User: A lone tryptophan sits in an arginine-rich site on the target, an OmpR/PhoB-type domain-containing protein from Actinomycetes. How should I compare minibinders against it?

Target: MHAVATVGRAKEAVGTPDAAGTLRAGGVVMDLGRRRARADGREVVLTATEFDLLSALLRRPGLVHSRERLLSQVWGHTAAAGTRTVDVHVAQVRAKLGDASPIRTVRGVGYTADA

Starting binder: SESEKLNLEKEKLMEELEKIPDIDLKEFFLEVHKRVAKKLPGSKAIRLRRLIRSAEEDPENMDGVVKFFFKATPKEKRLIFKEMAKQIKKKQQ

This is the structural model for those sequences.
């Protein structure tokens, strides 16, 4: 809760949820407690997996996550699905976020979200 | 709303699909869309087949096929979901 001295800047904290449990990257806002996402003010309906994938990327802005790391973090270490599952879900999140998407492909390496 | 019902249906199908051991989700999704393309009007079928070919040629590229799905009409989405359900049953046998 950044109620006292930082009014107007609290929503700008990238990577670390603010006192209200919110992750932000550009026009994308994730409410972690209510599990809701908005893109440029528009509510975006994400599946549980899509939400977890996007939040994983936004918690560490600029960090490049390998497909293997994302699979483990979002689907669990023993996930039977191959790493191509990550590619499908990233594409789905991008389509839902549209131009607001902060997700960037680092070819041959994985995915990252820019601040 | 209709959009929420469609998204819920997609979510249920994806959950069932991800429980299948060793599932290649990309290949599954592409196969579904190949079969759906046979049921679409000519110009849309041609466009979808091109997107599928592009995804096959680039292991890191699913954006085109997924965008096609995202922009599909409710009727087209239900066709895709029906095919997904059919293919899931085949893989569970």
């Amino acid at each position: 809760m950044h109620a006292v001295a930082t009014v107007g800047r609290a929503k700008e904290a990238v990577g670390t949820p603010d006192a209200a449990g919110t992750l932000r990257a550009g026009g994308v806002v994730m409410d972690l407690g209510r599990r809701r996402a908005r893109a440029d003010g528009r509510e975006v309906v994400l599946t549980a997996t899509e939400f977890d994938l996007l939040s994983a990327l936004l918690r560490r802005p600029g960090l490049v996550h390998s497909r293997e790391r994302l699979l483990s973090q979002v689907w669990g270490h023993t996930a039977a699905a191959g790493t191509r599952t990550v590619d499908v879900h990233v594409a789905q999140v991008r389509a839902k976020l549209g131009d607001a998407s902060p997700i960037r492909t680092v070819r041959g390496v994985g995915y990252t979200a820019d601040a | 709303s209709e959009s929420e019902k469609l998204n819920l249906e997609k979510e249920k199908l994806m959950e069932e699909l991800e429980k299948i051991p060793d599932i290649d989700l990309k290949e599954f999704f592409l196969e579904v869309h190949k079969r759906v393309a046979k049921k679409l009007p000519g110009s849309k079928a041609i466009r979808l087949r091109r997107l599928i070919r592009s995804a096959e040629e680039d292991p890191e590229n699913m954006d085109g096929v997924v965008k096609f799905f995202f922009k599909a009409t409710p009727k087209e989405k239900r066709l895709i979901f029906k095919e997904m359900a059919k293919q899931i049953k085949k893989k569970q046998q």

Reply: Compare each variant with the incumbent, the best design so far, from which it is made. All structures and effects on binding here are computed, not measured. Replacements are always in the binder, and the residues they contact belong to the target.

User: Glu18 in helix 1 hydrogen-bonds to the target's Trp75 and His89, while Glu60 in helix 4 forms salt bridges with Arg67 and Arg107. Does E18V with E60N hurt or help?

Reply: It hurts predicted binding badly, leaving no reliable pose. Losing the acids probably costs those polar contacts, though neither replacement can be blamed alone.

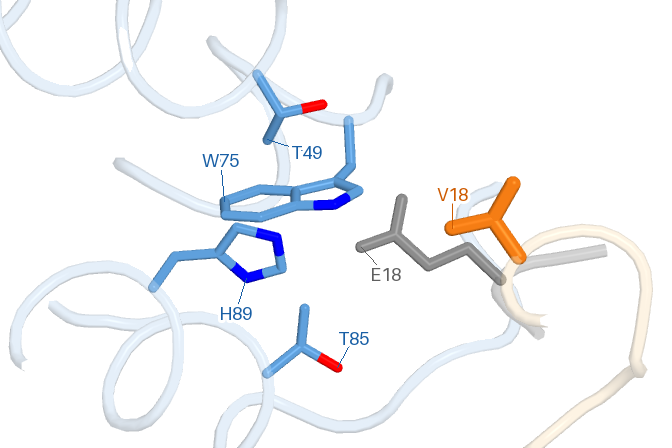
E18V overlaid on the earlier pose, with the old side chain gray, the new one orange, and target Thr49, Trp75, Thr85 and His89 blue. Only one of the repeated predictions is pictured each time, with dashes for its possible hydrogen bonds; the discussion ignores those that don't recur across predictions.

User: Is the interaction likely to be reinforced by E18S and E60S, at those same contacts?

Reply: No, it is likely to be severely undermined, and the binder's placement is uncertain. Serine is presumably too short, and lacks the charge, to engage the arginines.

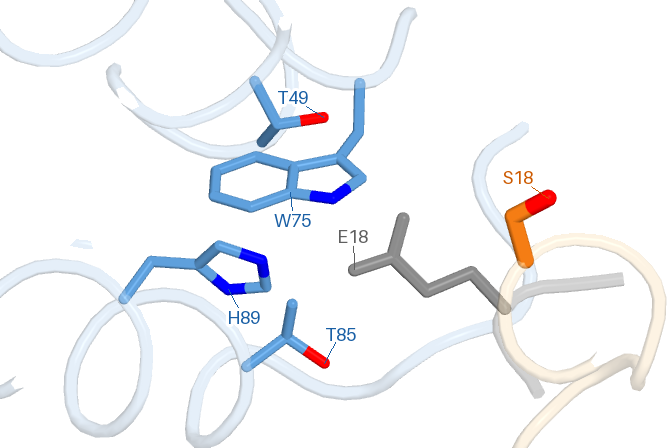
E18S overlaid on the earlier pose, near target Thr49, Trp75, Thr85 and His89.

User: Glu11 in helix 1 rests against Thr47, and loop residue Asp58 pairs with Arg107. Do E11H and D58W leave binding intact?

Reply: No, they greatly impair predicted binding. Trading a salt bridge for a bulky ring may contribute, but there is no dependable structure to check.

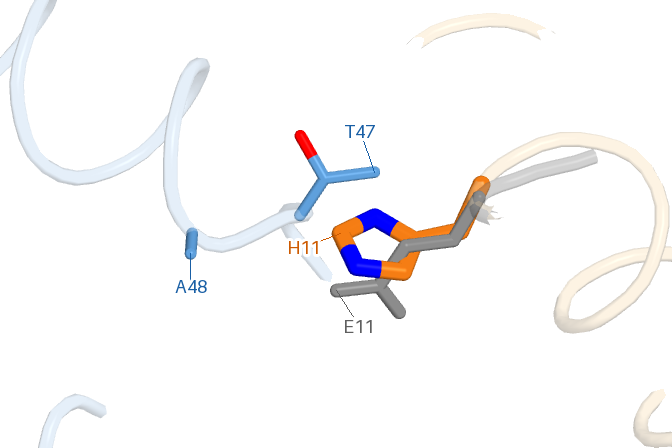
E11H overlaid on the earlier pose, beside target Thr47 and Ala48.

User: E11N changes that same Thr47 contact, and K26L replaces a helix 2 lysine lying against Arg84. Is this a better binder than the incumbent?

Reply: Yes, it is predicted to be far better and becomes the incumbent. Asn11 keeps Thr47 and hydrogen-bonds to Lys96 and the Val45 backbone. Leu26 nestles against Arg84 and Val88, plausibly relieving repulsion between positive charges. The binder also shifts: its Leu8 meets Val45, its Pro59 meets Arg84, its Glu18 swaps a hydrogen bond from Trp75 to Thr49, and its Lys10 loses a salt bridge with Glu50. Either replacement could drive the gain.

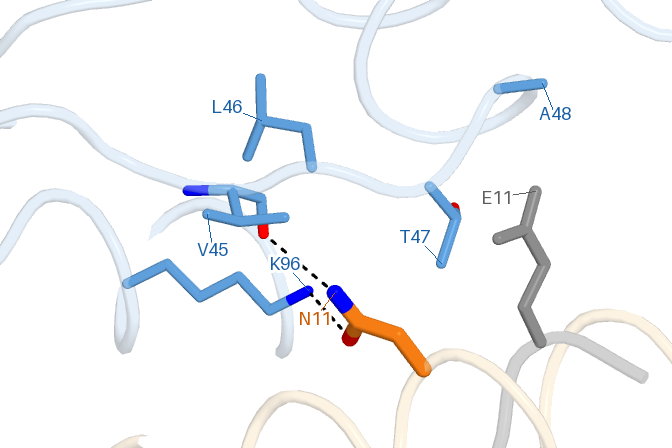
E11N with target Val45, Thr47 and Lys96.

User: Loop residue Asp22 grazes Ala80, Phe29 in helix 2 touches Val88, and Ser54 in helix 3 has no stable partner. After D22M, F29M and S54E, is binding more or less avid?

Reply: More avid, by prediction, so all three carry forward. Met22 settles against Ala80, while Met29 and Glu54 make no lasting contact. The nonpolar fit at Ala80 may help, but its effect is not isolated.

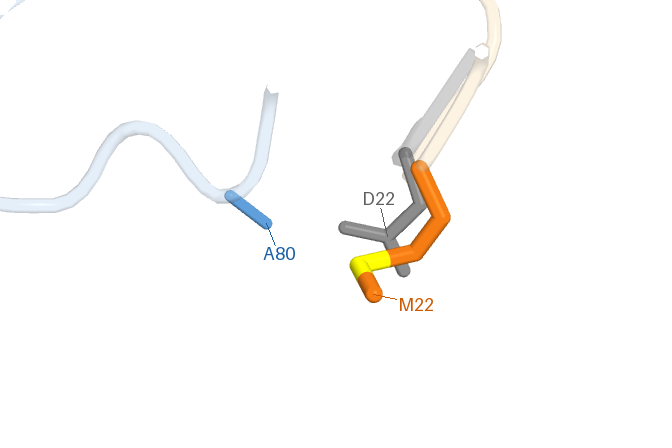
D22M beside target Ala80.

User: Glu18 now hydrogen-bonds to Thr49 and His89, and Asp58 still pairs with Arg107. Do E18D and D58S hurt or help?

Reply: Neither, as modelled, so the incumbent stays. Asp18 keeps those hydrogen bonds, and Ser58 only brushes Arg107. That salt bridge may be dispensable because the binder's Glu60 also engages Arg107.

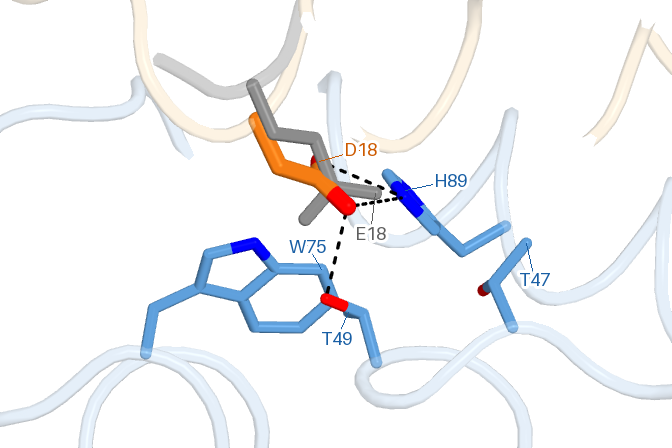
E18D with target Thr47, Thr49, Trp75 and His89.

User: Asn11 bonds to Val45 and Lys96, and Pro59 in helix 4 leans on Arg84 and Asp87. Are N11K and P59R likely to reinforce the interaction?

Reply: No, they are expected to undermine it sharply. Lys11 retains only the Thr47 contact. Arg59 gains a salt bridge with Asp87 and hydrogen bonds to Thr83, but approaches Arg67. Repulsion there and the lost asparagine bonds may outweigh the gains.

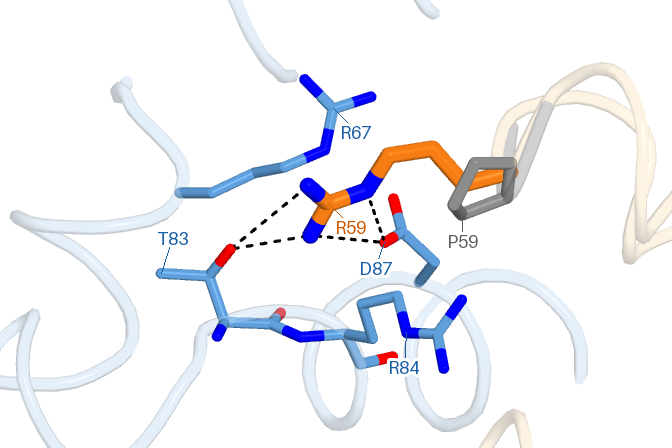
P59R among target Arg67, Thr83, Arg84 and Asp87.

User: P59N replaces that same proline, and E27W a helix 2 glutamate that skims Arg84. Does binding stay intact?

Reply: No, computed binding is heavily impaired, with no trustworthy pose. Added bulk or lost negative charge near Arg84 could matter, as could losing proline's rigidity.

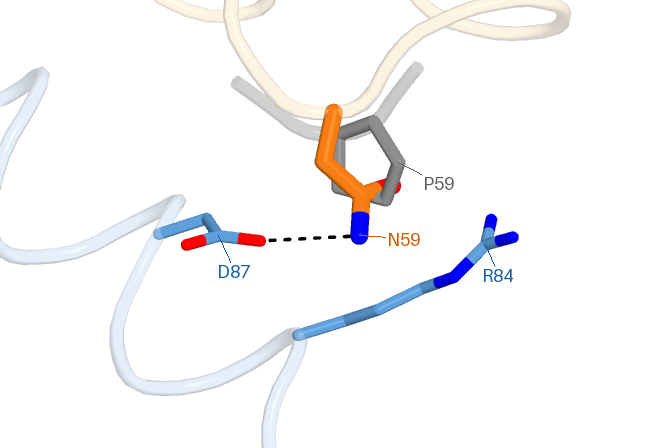
P59N beside target Arg84 and Asp87.

User: Glu18 bonds to Thr49 and His89, and Leu26 covers Arg84 and Val88. Is the variant with E18T and L26D a better binder?

Reply: No, it is predicted to be much poorer and cannot be placed reliably. Aspartate might seem suited to Arg84, but it probably cannot replace leucine's packing against Val88 and the arginine's hydrocarbon stem. Thr18 may contribute too.

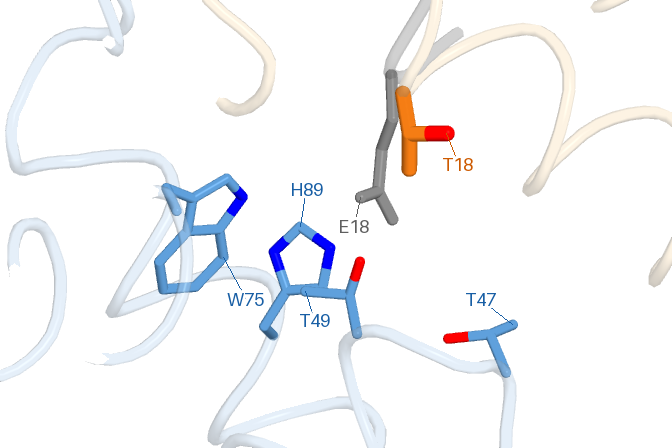
E18T overlaid on the earlier pose, near target Thr49, Trp75 and His89.

User: Lys10 in helix 1 hydrogen-bonds to Gln92, and Met22 touches Ala80. After K10F and M22N, does the binder bind more or less avidly?

Reply: Apparently neither; predicted binding looks unchanged, and the incumbent stays. Phe10 lies against Gln92, while Asn22 hardly reaches Ala80. Both positions may be tolerant, or the effects may cancel.

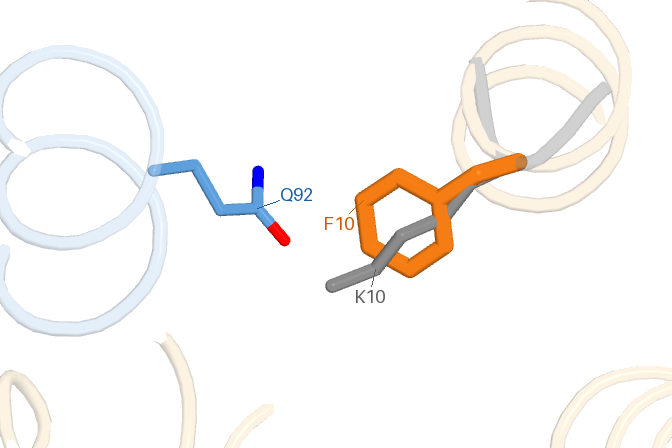
K10F beside target Gln92.

User: Glu60 bridges Arg67 and Arg107 and bonds to the Gly108 backbone. Further along helix 4, Phe70 rests on Ala95 and Lys96. Do E60W and F70T hurt or help?

Reply: They hurt greatly in the prediction, and no clear pose emerges. Tryptophan cannot form salt bridges and threonine offers less nonpolar surface, so both ends of the helix may lose their hold.

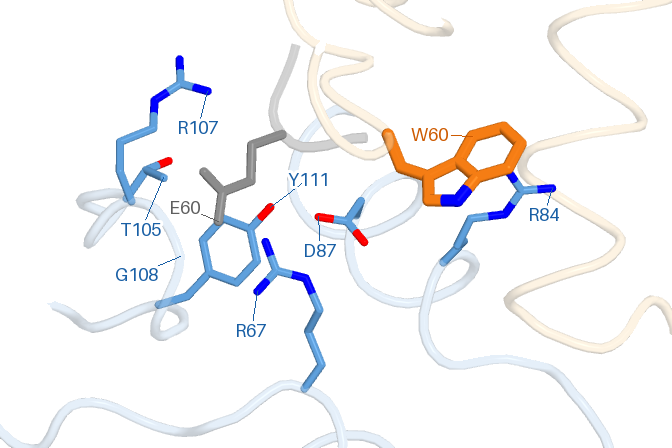
E60W overlaid on the earlier pose, near target Arg67, Thr105, Arg107 and Gly108.

User: Glu18 bonds to Thr49 and His89, and Leu25 in helix 2 touches Val88. Should E18K and L25N reinforce the interaction?

Reply: No, they are predicted to undermine it. Lys18 keeps Thr49 but loses His89, Asn25 moves onto Thr85, and the binder's Asn11 loses its Val45 bond. Those missing hydrogen bonds may explain the decline.

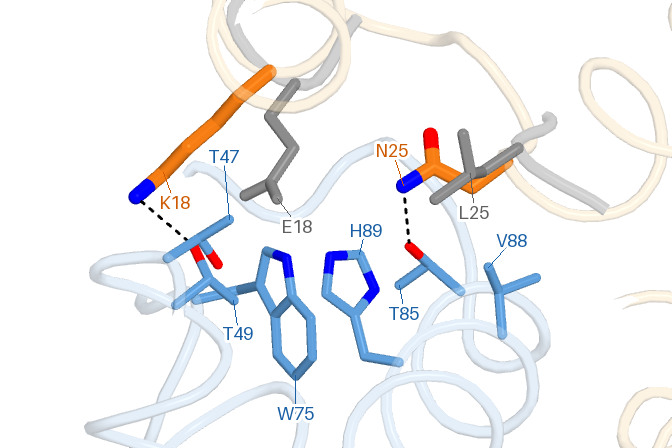
E18K and L25N with target Thr49, Thr85, Val88 and His89.

User: Lys10 meets Gln92, Glu18 meets Thr49 and His89, and Leu26 meets Arg84 and Val88. Do K10L, E18S and L26Q leave binding intact?

Reply: No, modelled binding falls steeply. Leu10 loses Gln92 and Ser18 makes only glancing contacts, while Gln26 keeps leucine's partners. The binder's Glu15 gains hydrogen bonds to Thr47 and Thr49, but the Val45 bond and Ala80 packing disappear. These losses, with a polar amide against Val88, plausibly add up.

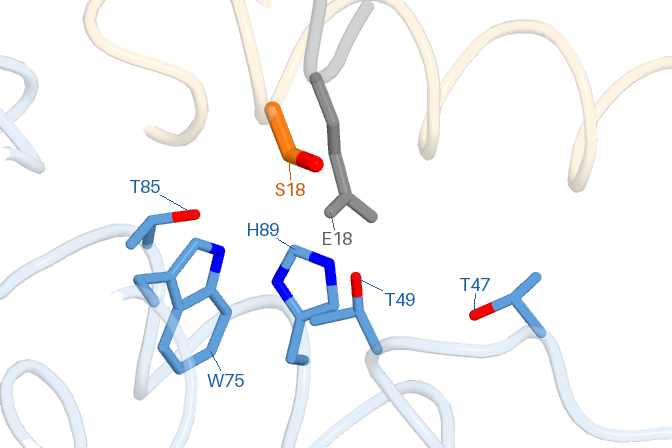
E18S with target Thr49, Trp75, Thr85 and His89.

User: Leu25 touches Val88, while Phe81 in helix 5 has no consistent target contact. Do L25E and F81V make a better binder?

Reply: Yes, the variant is predicted to be better and becomes the incumbent. Glu25 hydrogen-bonds to Thr85 and His89, while the binder's Glu18 gives up its His89 bond. Val81 makes no lasting contact, so Glu25's match to these polar partners is the likelier cause, though unproven.

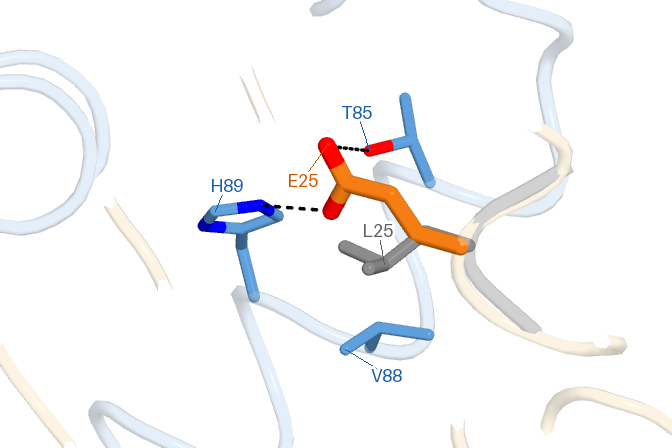
L25E with target Thr85, Val88 and His89.

User: Loop residue Asp24 pairs with Arg84, Glu60 with Arg67 and Arg107, and Met62 in helix 4 covers Val88 and Ala91. After D24Q, E60L and M62R, is binding more or less avid?

Reply: Far less avid, the prediction suggests, with no credible pose. Removing acids and adding arginine probably suits neither the target's positive charges nor its nonpolar patch.

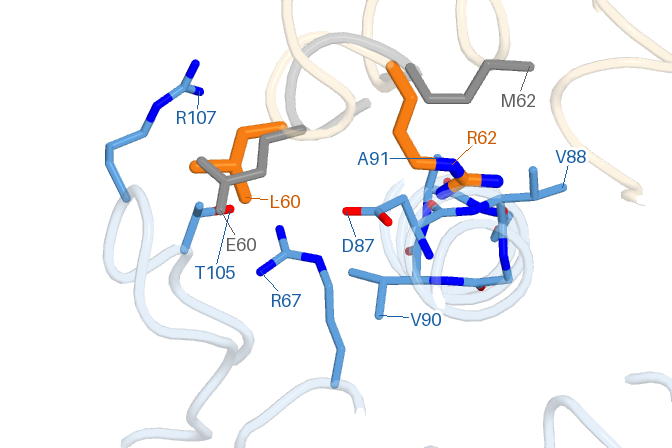
E60L and M62R overlaid on the earlier pose, near target Arg67, Val88, Ala91 and Arg107.

User: Glu18 now bonds to Thr49 and rests against His89, and Pro59 touches Arg84 and Asp87. Do E18T and P59N hurt or help?

Reply: Neither, as computed, so the incumbent stays. Thr18 hydrogen-bonds to Trp75, and Asn59 to Arg84. This hints that L26D and E27W caused the earlier losses involving these replacements, although the binder's Glu25 may now make position 18 more forgiving.

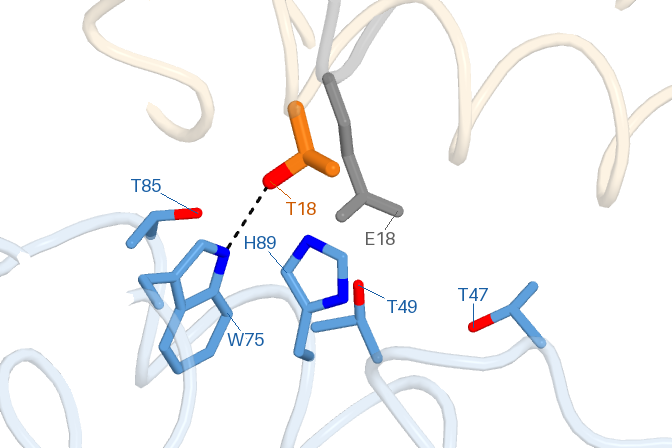
E18T with target Thr49, Trp75, Thr85 and His89.

User: Asp63 in helix 4 pairs with Arg94 and touches Ala91. Is D63A likely to reinforce the interaction alongside E18S and L26Q, which alter the Thr49 and Val88 contacts?

Reply: No, it is expected to be strongly undermined. Ala63 loses the salt bridge, Ser18 scarcely reaches the target, and Gln26 stays against Arg84 and Val88. Hydrogen bonds to Val45 and Thr85 vanish as others form to Ala48 and Thr105. E18S and L26Q also appear together in an earlier loss, so D63A need not be the cause.

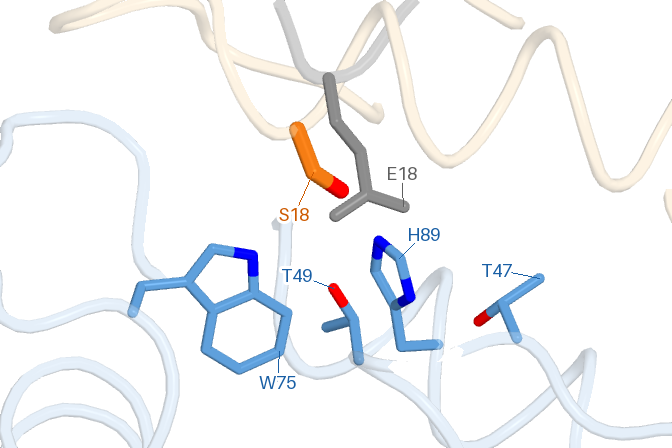
E18S with target Thr47, Thr49, Trp75 and His89.

User: Which design ranks best overall?

Reply: The one carrying E11N, D22M, L25E, K26L, F29M, S54E and F81V. It has a confidently modelled interface and is predicted to bind far better than the start.

Its sequence: SESEKLNLEKNKLMEELEKIPMIDELEFMLEVHKRVAKKLPGSKAIRLRRLIREAEEDPENMDGVVKFFFKATPKEKRLIVKEMAKQIKKKQQ

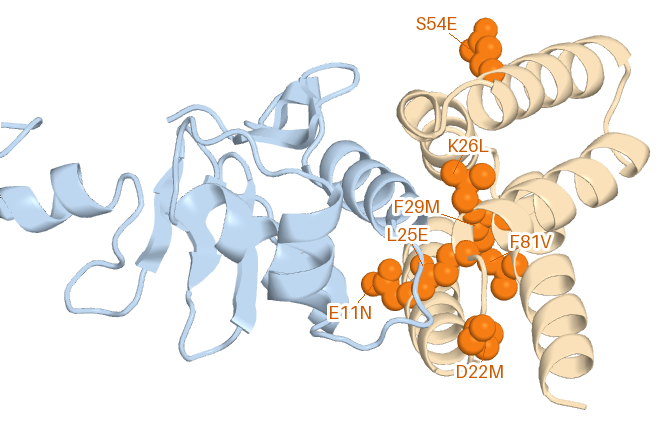
The final complex, with the target pale blue, the binder pale orange, and side chains that differ from the start as orange spheres.

User: What does this target want from a binder?

Reply: The predictions favor nonpolar packing along the target helix from Arg84 to Lys96, supplied by the binder's Leu26, Met62, Val66 and Phe70. Around it, they favor binder acids facing target arginines: Glu60 at Arg67 and Arg107, Asp24 at Arg84, and Asp63 at Arg94. They also favor hydrogen bonds from Asn11 to Lys96 and the Val45 backbone, and from Glu25 to Thr85 and His89.

Binder positions 10, 22 and 58 appear more flexible, and position 18 accepts aspartate or threonine in some settings. The predictions disfavor replacing Glu60, putting polar or charged side chains at 26, and adding positive charge at 11, 18, 59 or 62. Every variant combines replacements, so each of these preferences remains an inference.